# Mutating a nanobody against a putative addiction module antidote protein

The target was a putative addiction module antidote protein from Piscirickettsiaceae: MKTKPYNPFDHLLNRDEISEYLTAAIEDDDPTVFITALGHVIRHKGVAATAKESGLNRESLYKFISGKTKPQWNTVSKLTHSMGVKLTASM

The starting nanobody, numbered sequentially along its chain: QVQLVESGGGLVQAGGSLRLSCAASGSPFTNYVMGWYRQAPGKQRELVAVIYLAVYTKYADSVEGRSTISSDNAKNTVYLQLSSLKPEDTAVYYCNAVYVEGNNLADDYGYWGQGTQVTVSS

All structures and binding outcomes here came from computer prediction, not measurement.

## CDR3 at the target's Arg43

In predicted binding, Leu105→Ile put the nanobody on par with the template (the best design so far, here the starting one). Both side chains lay against the target's Arg43, as might be expected of similarly greasy isomers. Framework Tyr37 gained a hydrogen bond to the target's Tyr6, to no evident benefit.

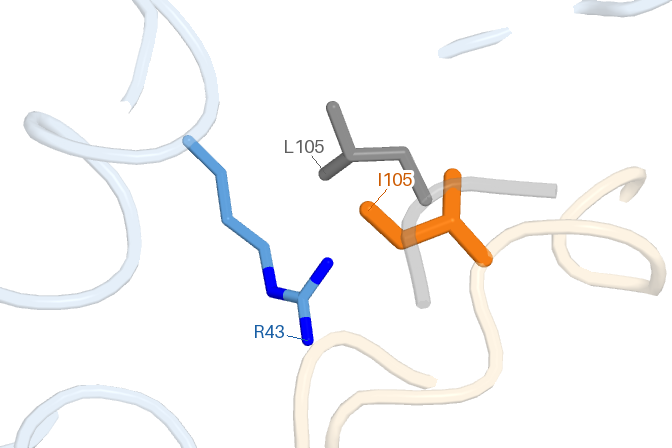
Leu105→Ile beside the target's Arg43, with the old side chain gray, the new one orange and target residues blue. Dashes in these pictures mark polar contacts in a single prediction; the text counts only contacts that most of the models share.

## CDR1, CDR2 and the target's helices

Compared with the template, Val55→Ile + Tyr56→Glu + Val98→Ile showed a large loss of predicted affinity, with no reliable bound structure. In CDR2, Val55 had nestled against the target's Ala24, Ala25, Asp28 and Val33, while Tyr56 touched Leu13 and Tyr21 and hydrogen-bonded to Glu20. CDR3's Val98 had met the target's Pro8. Placing a glutamate near Glu20 may have caused repulsion, though any of the mutations could have contributed.

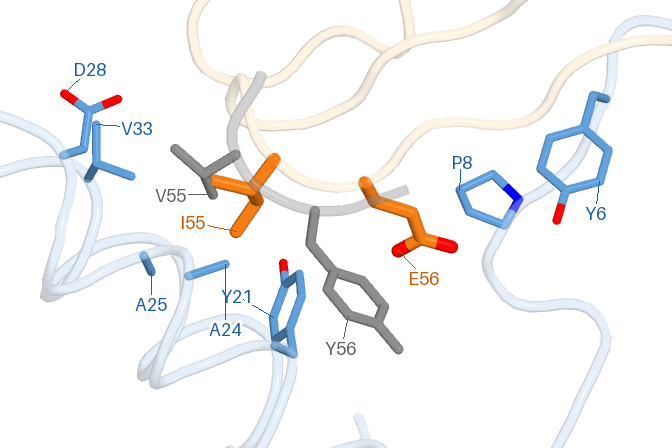
Val55→Ile and Tyr56→Glu with the target's Tyr21, Ala24, Ala25, Asp28 and Val33.

Leu53→Asn + Val55→Arg + Val98→Ile was classed as strongly affinity-lowering in the prediction, and could not be placed with confidence. Leu53 had sat among the target's Tyr21, Thr36, Ala37 and His40. A polar amide there and a long, charged arginine at 55 plausibly suited this largely nonpolar patch poorly.

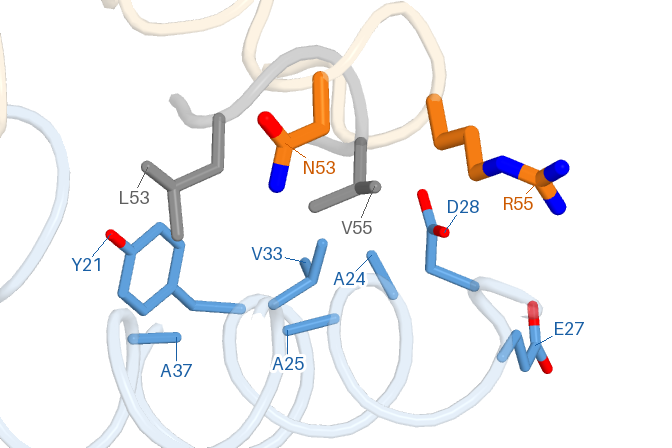
Leu53→Asn and Val55→Arg near the target's Tyr21, Ala24, Ala25, Asp28, Val33 and Ala37.

Think of Asn31→Ser as a neutral mutation for predicted binding. This CDR1 residue grazed the target's Thr36 before and His40 afterward, so it probably had little to lose.

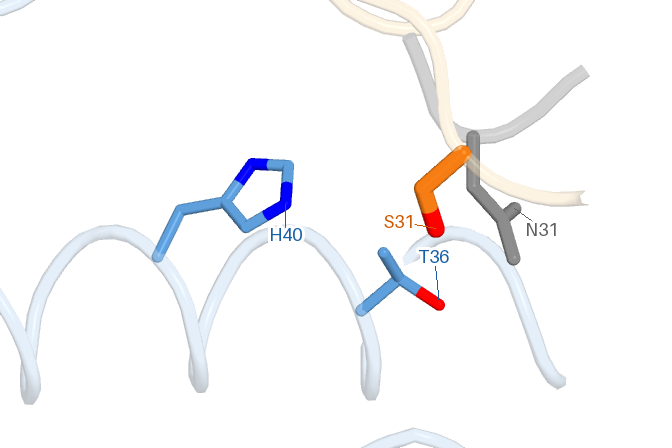
Asn31→Ser near the target's Thr36 and His40.

What Tyr52→Asn did to predicted binding was weaken it. The CDR2 tyrosine had rested on the target's Leu13 and Tyr21, and the mutant had no dependable binding mode. Asparagine was probably too small and polar for those hydrophobic neighbors.

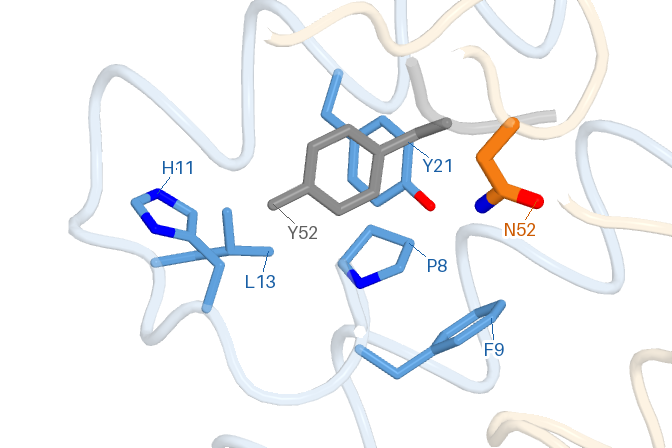
Tyr52→Asn with the target's Pro8, Phe9, Leu13 and Tyr21.

The thing to know about Leu53→Ile + Glu101→Asp + Tyr109→Asn is that it weakened the modelled interaction. Ile53 kept the target's Tyr21, Thr36 and Ala37 but lost His40, and Val55 slipped off Ala24. In CDR3, Asp101 preserved a backbone hydrogen bond to the target's Arg43, while Asn109 gave up a faint contact with Asn7. Isoleucine branches closer to the backbone than leucine, which may explain its shorter reach.

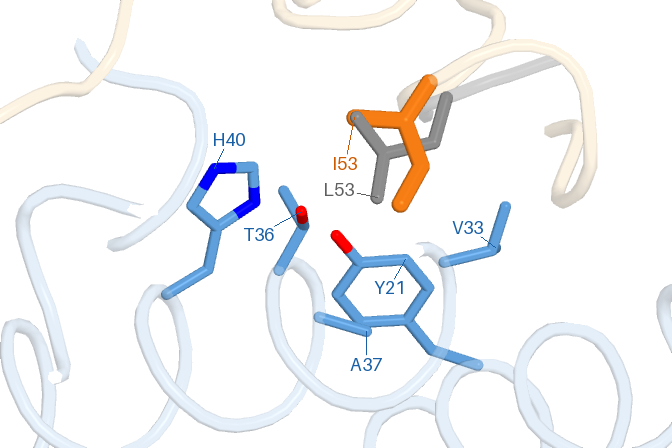
Leu53→Ile among the target's Tyr21, Val33, Thr36, Ala37 and His40.

## Where CDR2 and CDR3 meet the target

In predicted binding, Val55→Thr + Leu105→Phe + Asp108→Tyr left the nanobody inferior to the template. It put a hydroxyl into Val55's mostly nonpolar site, enlarged residue 105 beside the target's Arg43, and removed Asp108's salt bridge to that arginine. With no trustworthy complex, these effects could not be separated.

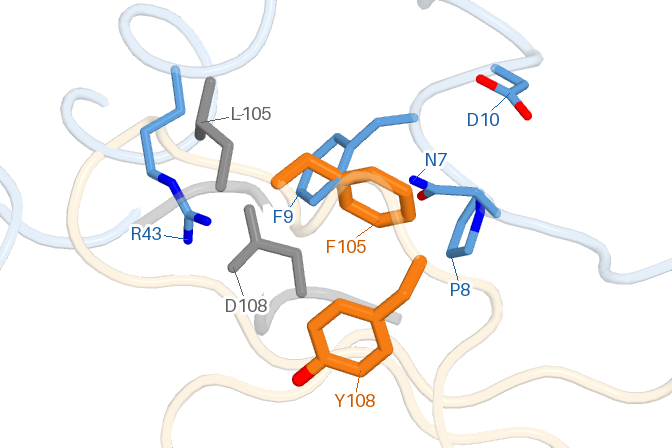
Leu105→Phe and Asp108→Tyr laid onto the template's pose, near the target's Asn7, Pro8, Phe9 and Arg43.

Relative to the template, Gly102→Leu showed essentially no change in computed affinity. The CDR3 glycine had skimmed the target's Arg43, Tyr62, Ile65 and Ser66, whereas leucine settled against Gly39. The binder's Leu47 and Lys58 picked up the target's Leu12, but Leu105 left Arg43. The gains and losses may have cancelled, and the template was kept.

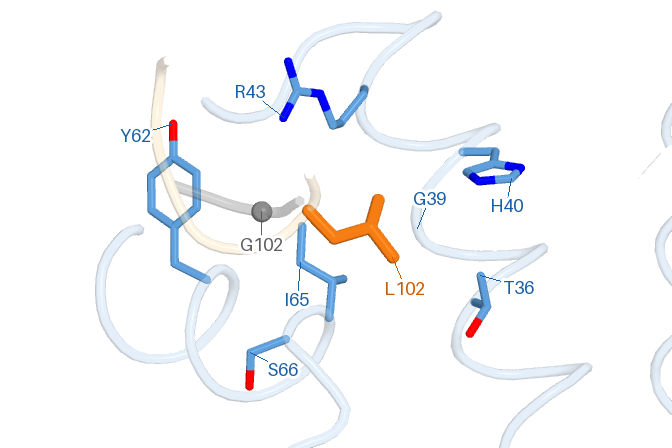
Gly102→Leu with the target's Gly39, Arg43, Tyr62, Ile65 and Ser66.

The prediction marked Tyr52→His + Asn96→Gln + Tyr109→Phe as sharply affinity-lowering and gave no convincing complex. Asn96 had only brushed the target's Tyr6 and Pro8, and Tyr109 its Asn7. That made the more polar histidine, facing the target's Leu13 and Tyr21, a reasonable but unproven suspect.

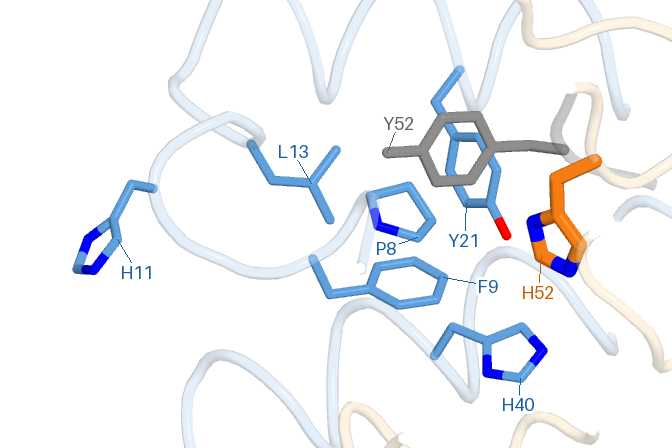
Tyr52→His with the target's Pro8, Phe9, Leu13 and Tyr21.

Think of Tyr56→Gly + Gly102→Gln + Tyr109→Pro as a major downgrade to predicted binding. Glycine erased the ring and hydroxyl that had engaged the target's Leu13, Glu20 and Tyr21. The other mutations fell at lightly contacting positions but could have reshaped CDR3, since proline restricts the backbone. No clear binding mode emerged.

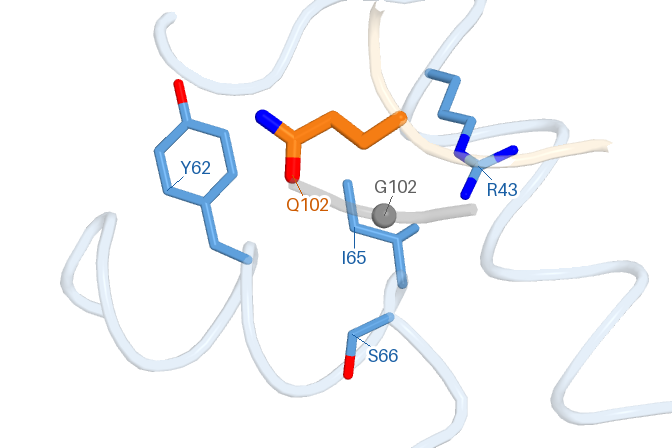
Gly102→Gln near the target's Arg43, Tyr62, Ile65 and Ser66.

What Asp108→Phe did to predicted binding was strengthen it. Aspartate had offered a salt bridge to the target's Arg43. Phenylalanine instead fitted against Asn7, Pro8, Phe9, His40 and Arg43, and its backbone hydrogen-bonded to that of the target's Tyr6. The binder's Glu101 also gained a salt bridge to Lys2, and its Tyr37 a hydrogen bond to Tyr6. Burying a ring between the target's N-terminal loop and helix was apparently worth more than the old charge pair. This mutant became the template.

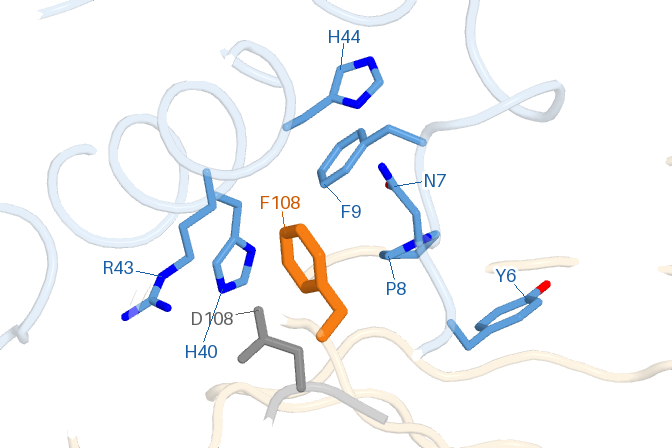
Asp108→Phe among the target's Tyr6, Asn7, Pro8, Phe9, His40 and Arg43.

The thing to know about Tyr52→Ala + Leu53→Ile + Tyr111→Arg is that it greatly weakened the predicted interaction, leaving the bound arrangement uncertain. In the new template, Tyr52 touched the target's Pro8, Phe9, Leu13 and Tyr21 and hydrogen-bonded to the Pro8 backbone, a reach alanine could not match. Isoleucine altered the shape facing the target's His40. Arginine replaced a CDR3 ring lying on the target's Met1 and Lys2, possibly setting like charges together.

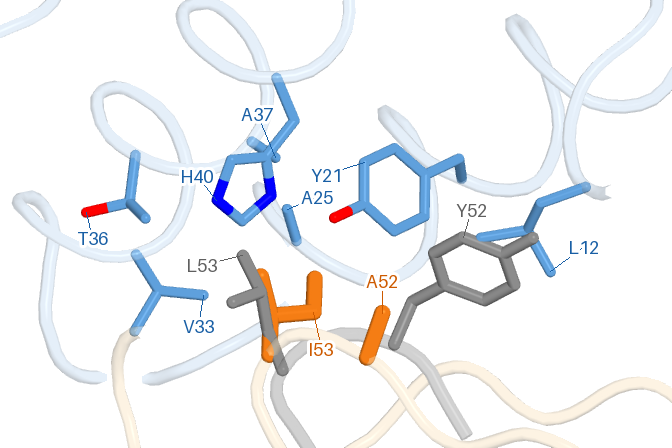
Tyr52→Ala and Leu53→Ile with the target's Tyr21, Val33, Thr36, Ala37 and His40.

In modelled binding, Leu53→Val + Tyr56→Gln + Tyr99→Arg made the nanobody far inferior to the template, with no credible docked structure. Valine shortened the side chain facing the target's Thr36, Ala37 and His40, and glutamine removed the ring lying along Leu13, Glu17, Glu20 and Tyr21. Tyr99 had scarcely met the target's Lys2, so the CDR2 changes seemed the likelier causes.

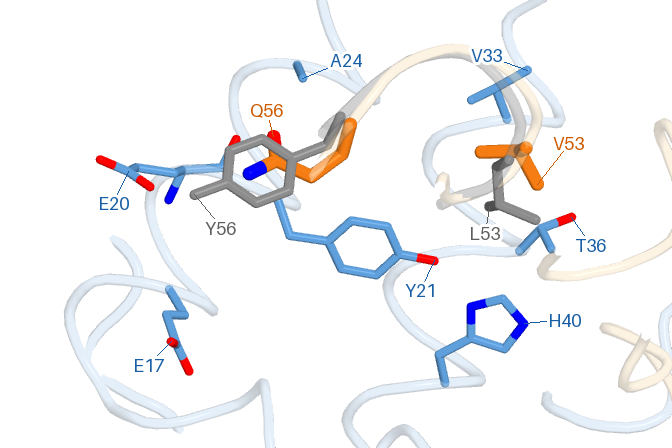
Leu53→Val and Tyr56→Gln with the target's Glu17, Glu20, Tyr21, Thr36 and His40.

## The target's N-terminal loop and the neighboring helices

Against the template, Tyr109→Gly showed a loss of predicted affinity. The tyrosine now leaned on the target's Lys2, and glycine made no lasting contact. The binder's Glu101 lost its salt bridge to Lys2, Phe108 lost Phe9, and Lys58 lost Leu13. A more flexible CDR3 may have held its other contacts less well.

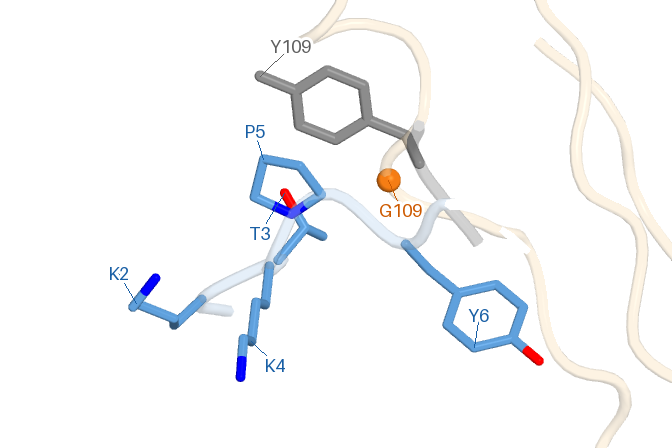
Tyr109→Gly beside the target's Lys2, Thr3, Lys4, Pro5 and Tyr6.

Phe108→Trp was predicted to be affinity-lowering. Tryptophan kept the backbone hydrogen bond and most of phenylalanine's neighbors, adding side contact with the target's Tyr6 but losing Arg43. The binder's Lys58 also lost Leu13. The larger ring seemed to fit this site less well.

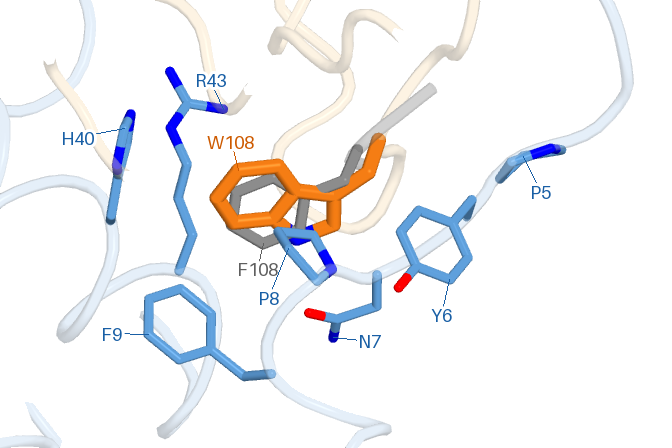
Phe108→Trp among the target's Tyr6, Asn7, Pro8, Phe9, His40 and Arg43.

Think of Tyr56→Ala as a steep downgrade to predicted binding. Alanine could supply neither the hydrogen bond to the target's Glu20 nor the broad contact with Leu13, Glu17 and Tyr21, and no well-defined complex remained. This single mutation showed how much the model depended on Tyr56, consistent with the earlier mutants carrying Glu, Gly or Gln there.

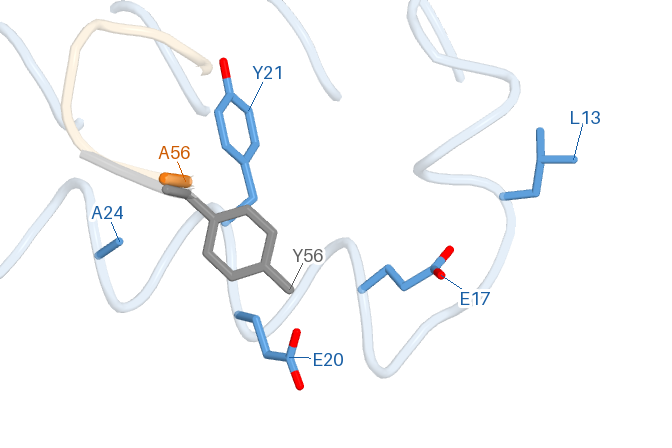
Tyr56→Ala with the target's Leu13, Glu17, Glu20, Tyr21 and Ala24.

What Tyr52→Ala + Tyr109→Trp + Gly110→Ser did to computed binding was weaken it severely. Ala52 retained only the target's Tyr21. Trp109 extended from Lys2 to Thr3 and Pro5, while Ser110 touched Tyr6 but lacked glycine's backbone hydrogen bond to Thr3. In CDR2, Val55 lost the target's Ala25, Lys58 lost Leu13, and Tyr56 lost its hydrogen bond to Glu20. The wider tryptophan contact evidently did not offset the changes in both loops.

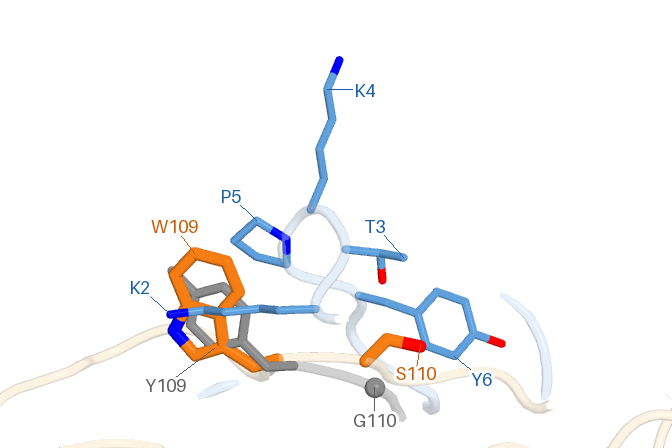
Tyr109→Trp and Gly110→Ser along the target's Lys2, Thr3, Lys4, Pro5 and Tyr6.

The thing to know about Leu53→Ile + Val100→Asp + Tyr111→Asp is that it weakened the predicted interaction. Asp100 added a salt bridge to the target's Arg43, which valine had merely touched, and Asp111 traded contact with Met1 and Lys2 for a hydrogen bond to Thr3. However, Ile53 again missed the target's His40, Val55 lost Ala24 and Asp28, and Phe108 lost Phe9. The new polar bonds apparently could not repay the lost packing.

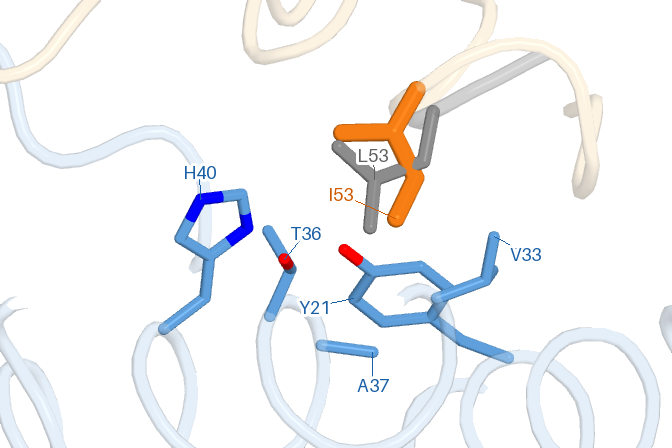
Leu53→Ile with the target's Tyr21, Val33, Thr36, Ala37 and His40.

In predicted binding, Tyr52→Leu + Tyr99→Ile + Val100→Asn made the nanobody superior to the template. The mutated residues' own contacts did not explain this: Leu52 kept only the target's Tyr21, Ile99 made no steady contact, and Asn100 left Arg43 to graze Ile65 and Ser66. The binder also lost Tyr37's hydrogen bond to Tyr6, Lys58's contact with Leu13 and Phe108's with Asn7.

Further along CDR3, though, Leu105 reached the target's Lys63, while Ala106 met Tyr62 and formed a backbone hydrogen bond to Arg43. A resettled loop may account for the gain, but no single mutation can be credited. All three were kept.

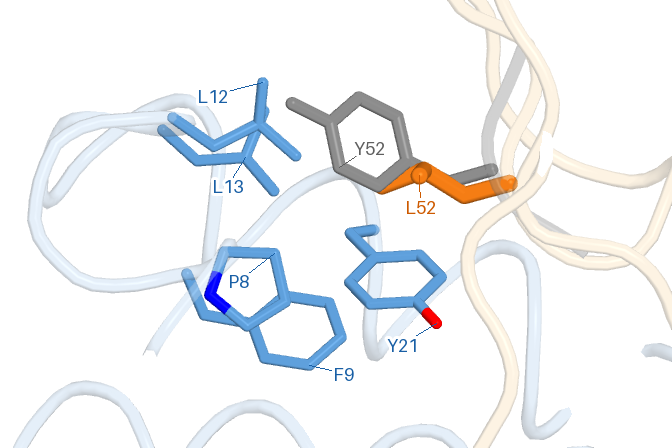
Tyr52→Leu with the target's Pro8, Phe9, Leu12, Leu13 and Tyr21.

## What this target wants

The best design carried Tyr52→Leu + Tyr99→Ile + Val100→Asn + Asp108→Phe. Its predicted binding was far better than the starting nanobody's, with moderate confidence in the modelled interface.

Its sequence was: QVQLVESGGGLVQAGGSLRLSCAASGSPFTNYVMGWYRQAPGKQRELVAVILLAVYTKYADSVEGRSTISSDNAKNTVYLQLSSLKPEDTAVYYCNAVINEGNNLADFYGYWGQGTQVTVSS

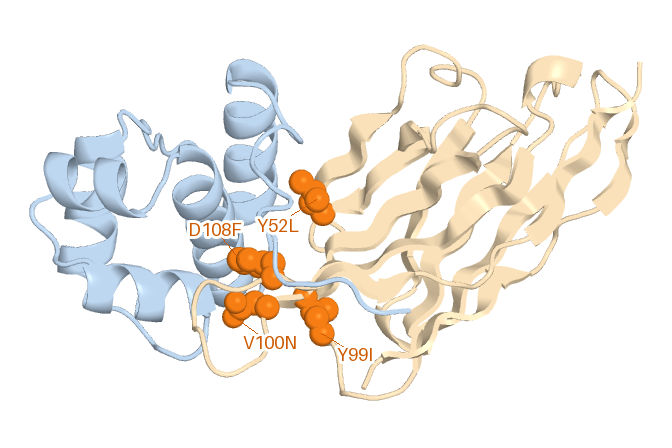
The final complex, with the target pale blue, the binder pale orange and side chains that differ from the start as orange spheres.

In CDR2, the predictions favored a hydrophobic surface around the target's Tyr21. Tyr56 was the clearest requirement, pairing a ring with a hydrogen bond to the target's Glu20, while nearby Lys58 formed a salt bridge to Glu17. Position 52 accommodated tyrosine or, alongside other mutations, leucine. Leu53 and Val55 looked worth keeping, although they were only ever changed in combinations.

In CDR3, they favored phenylalanine at 108, over aspartate or tryptophan, to fill the site lined by the target's Pro8, Phe9, His40 and Arg43. Tyr109, Gly110 and Tyr111 followed the target's N-terminus through ring contacts and backbone hydrogen bonds, with Glu101 pairing with Lys2. Leu105 and Ala106 extended the interface to the target's Tyr62 region. Positions 31, 102 and 105 each tolerated the single substitution tried in the starting design.

The predictions argued against small or polar replacements at 52, removing the ring at 56, glycine at 109, and giving up close packing for an extra salt bridge.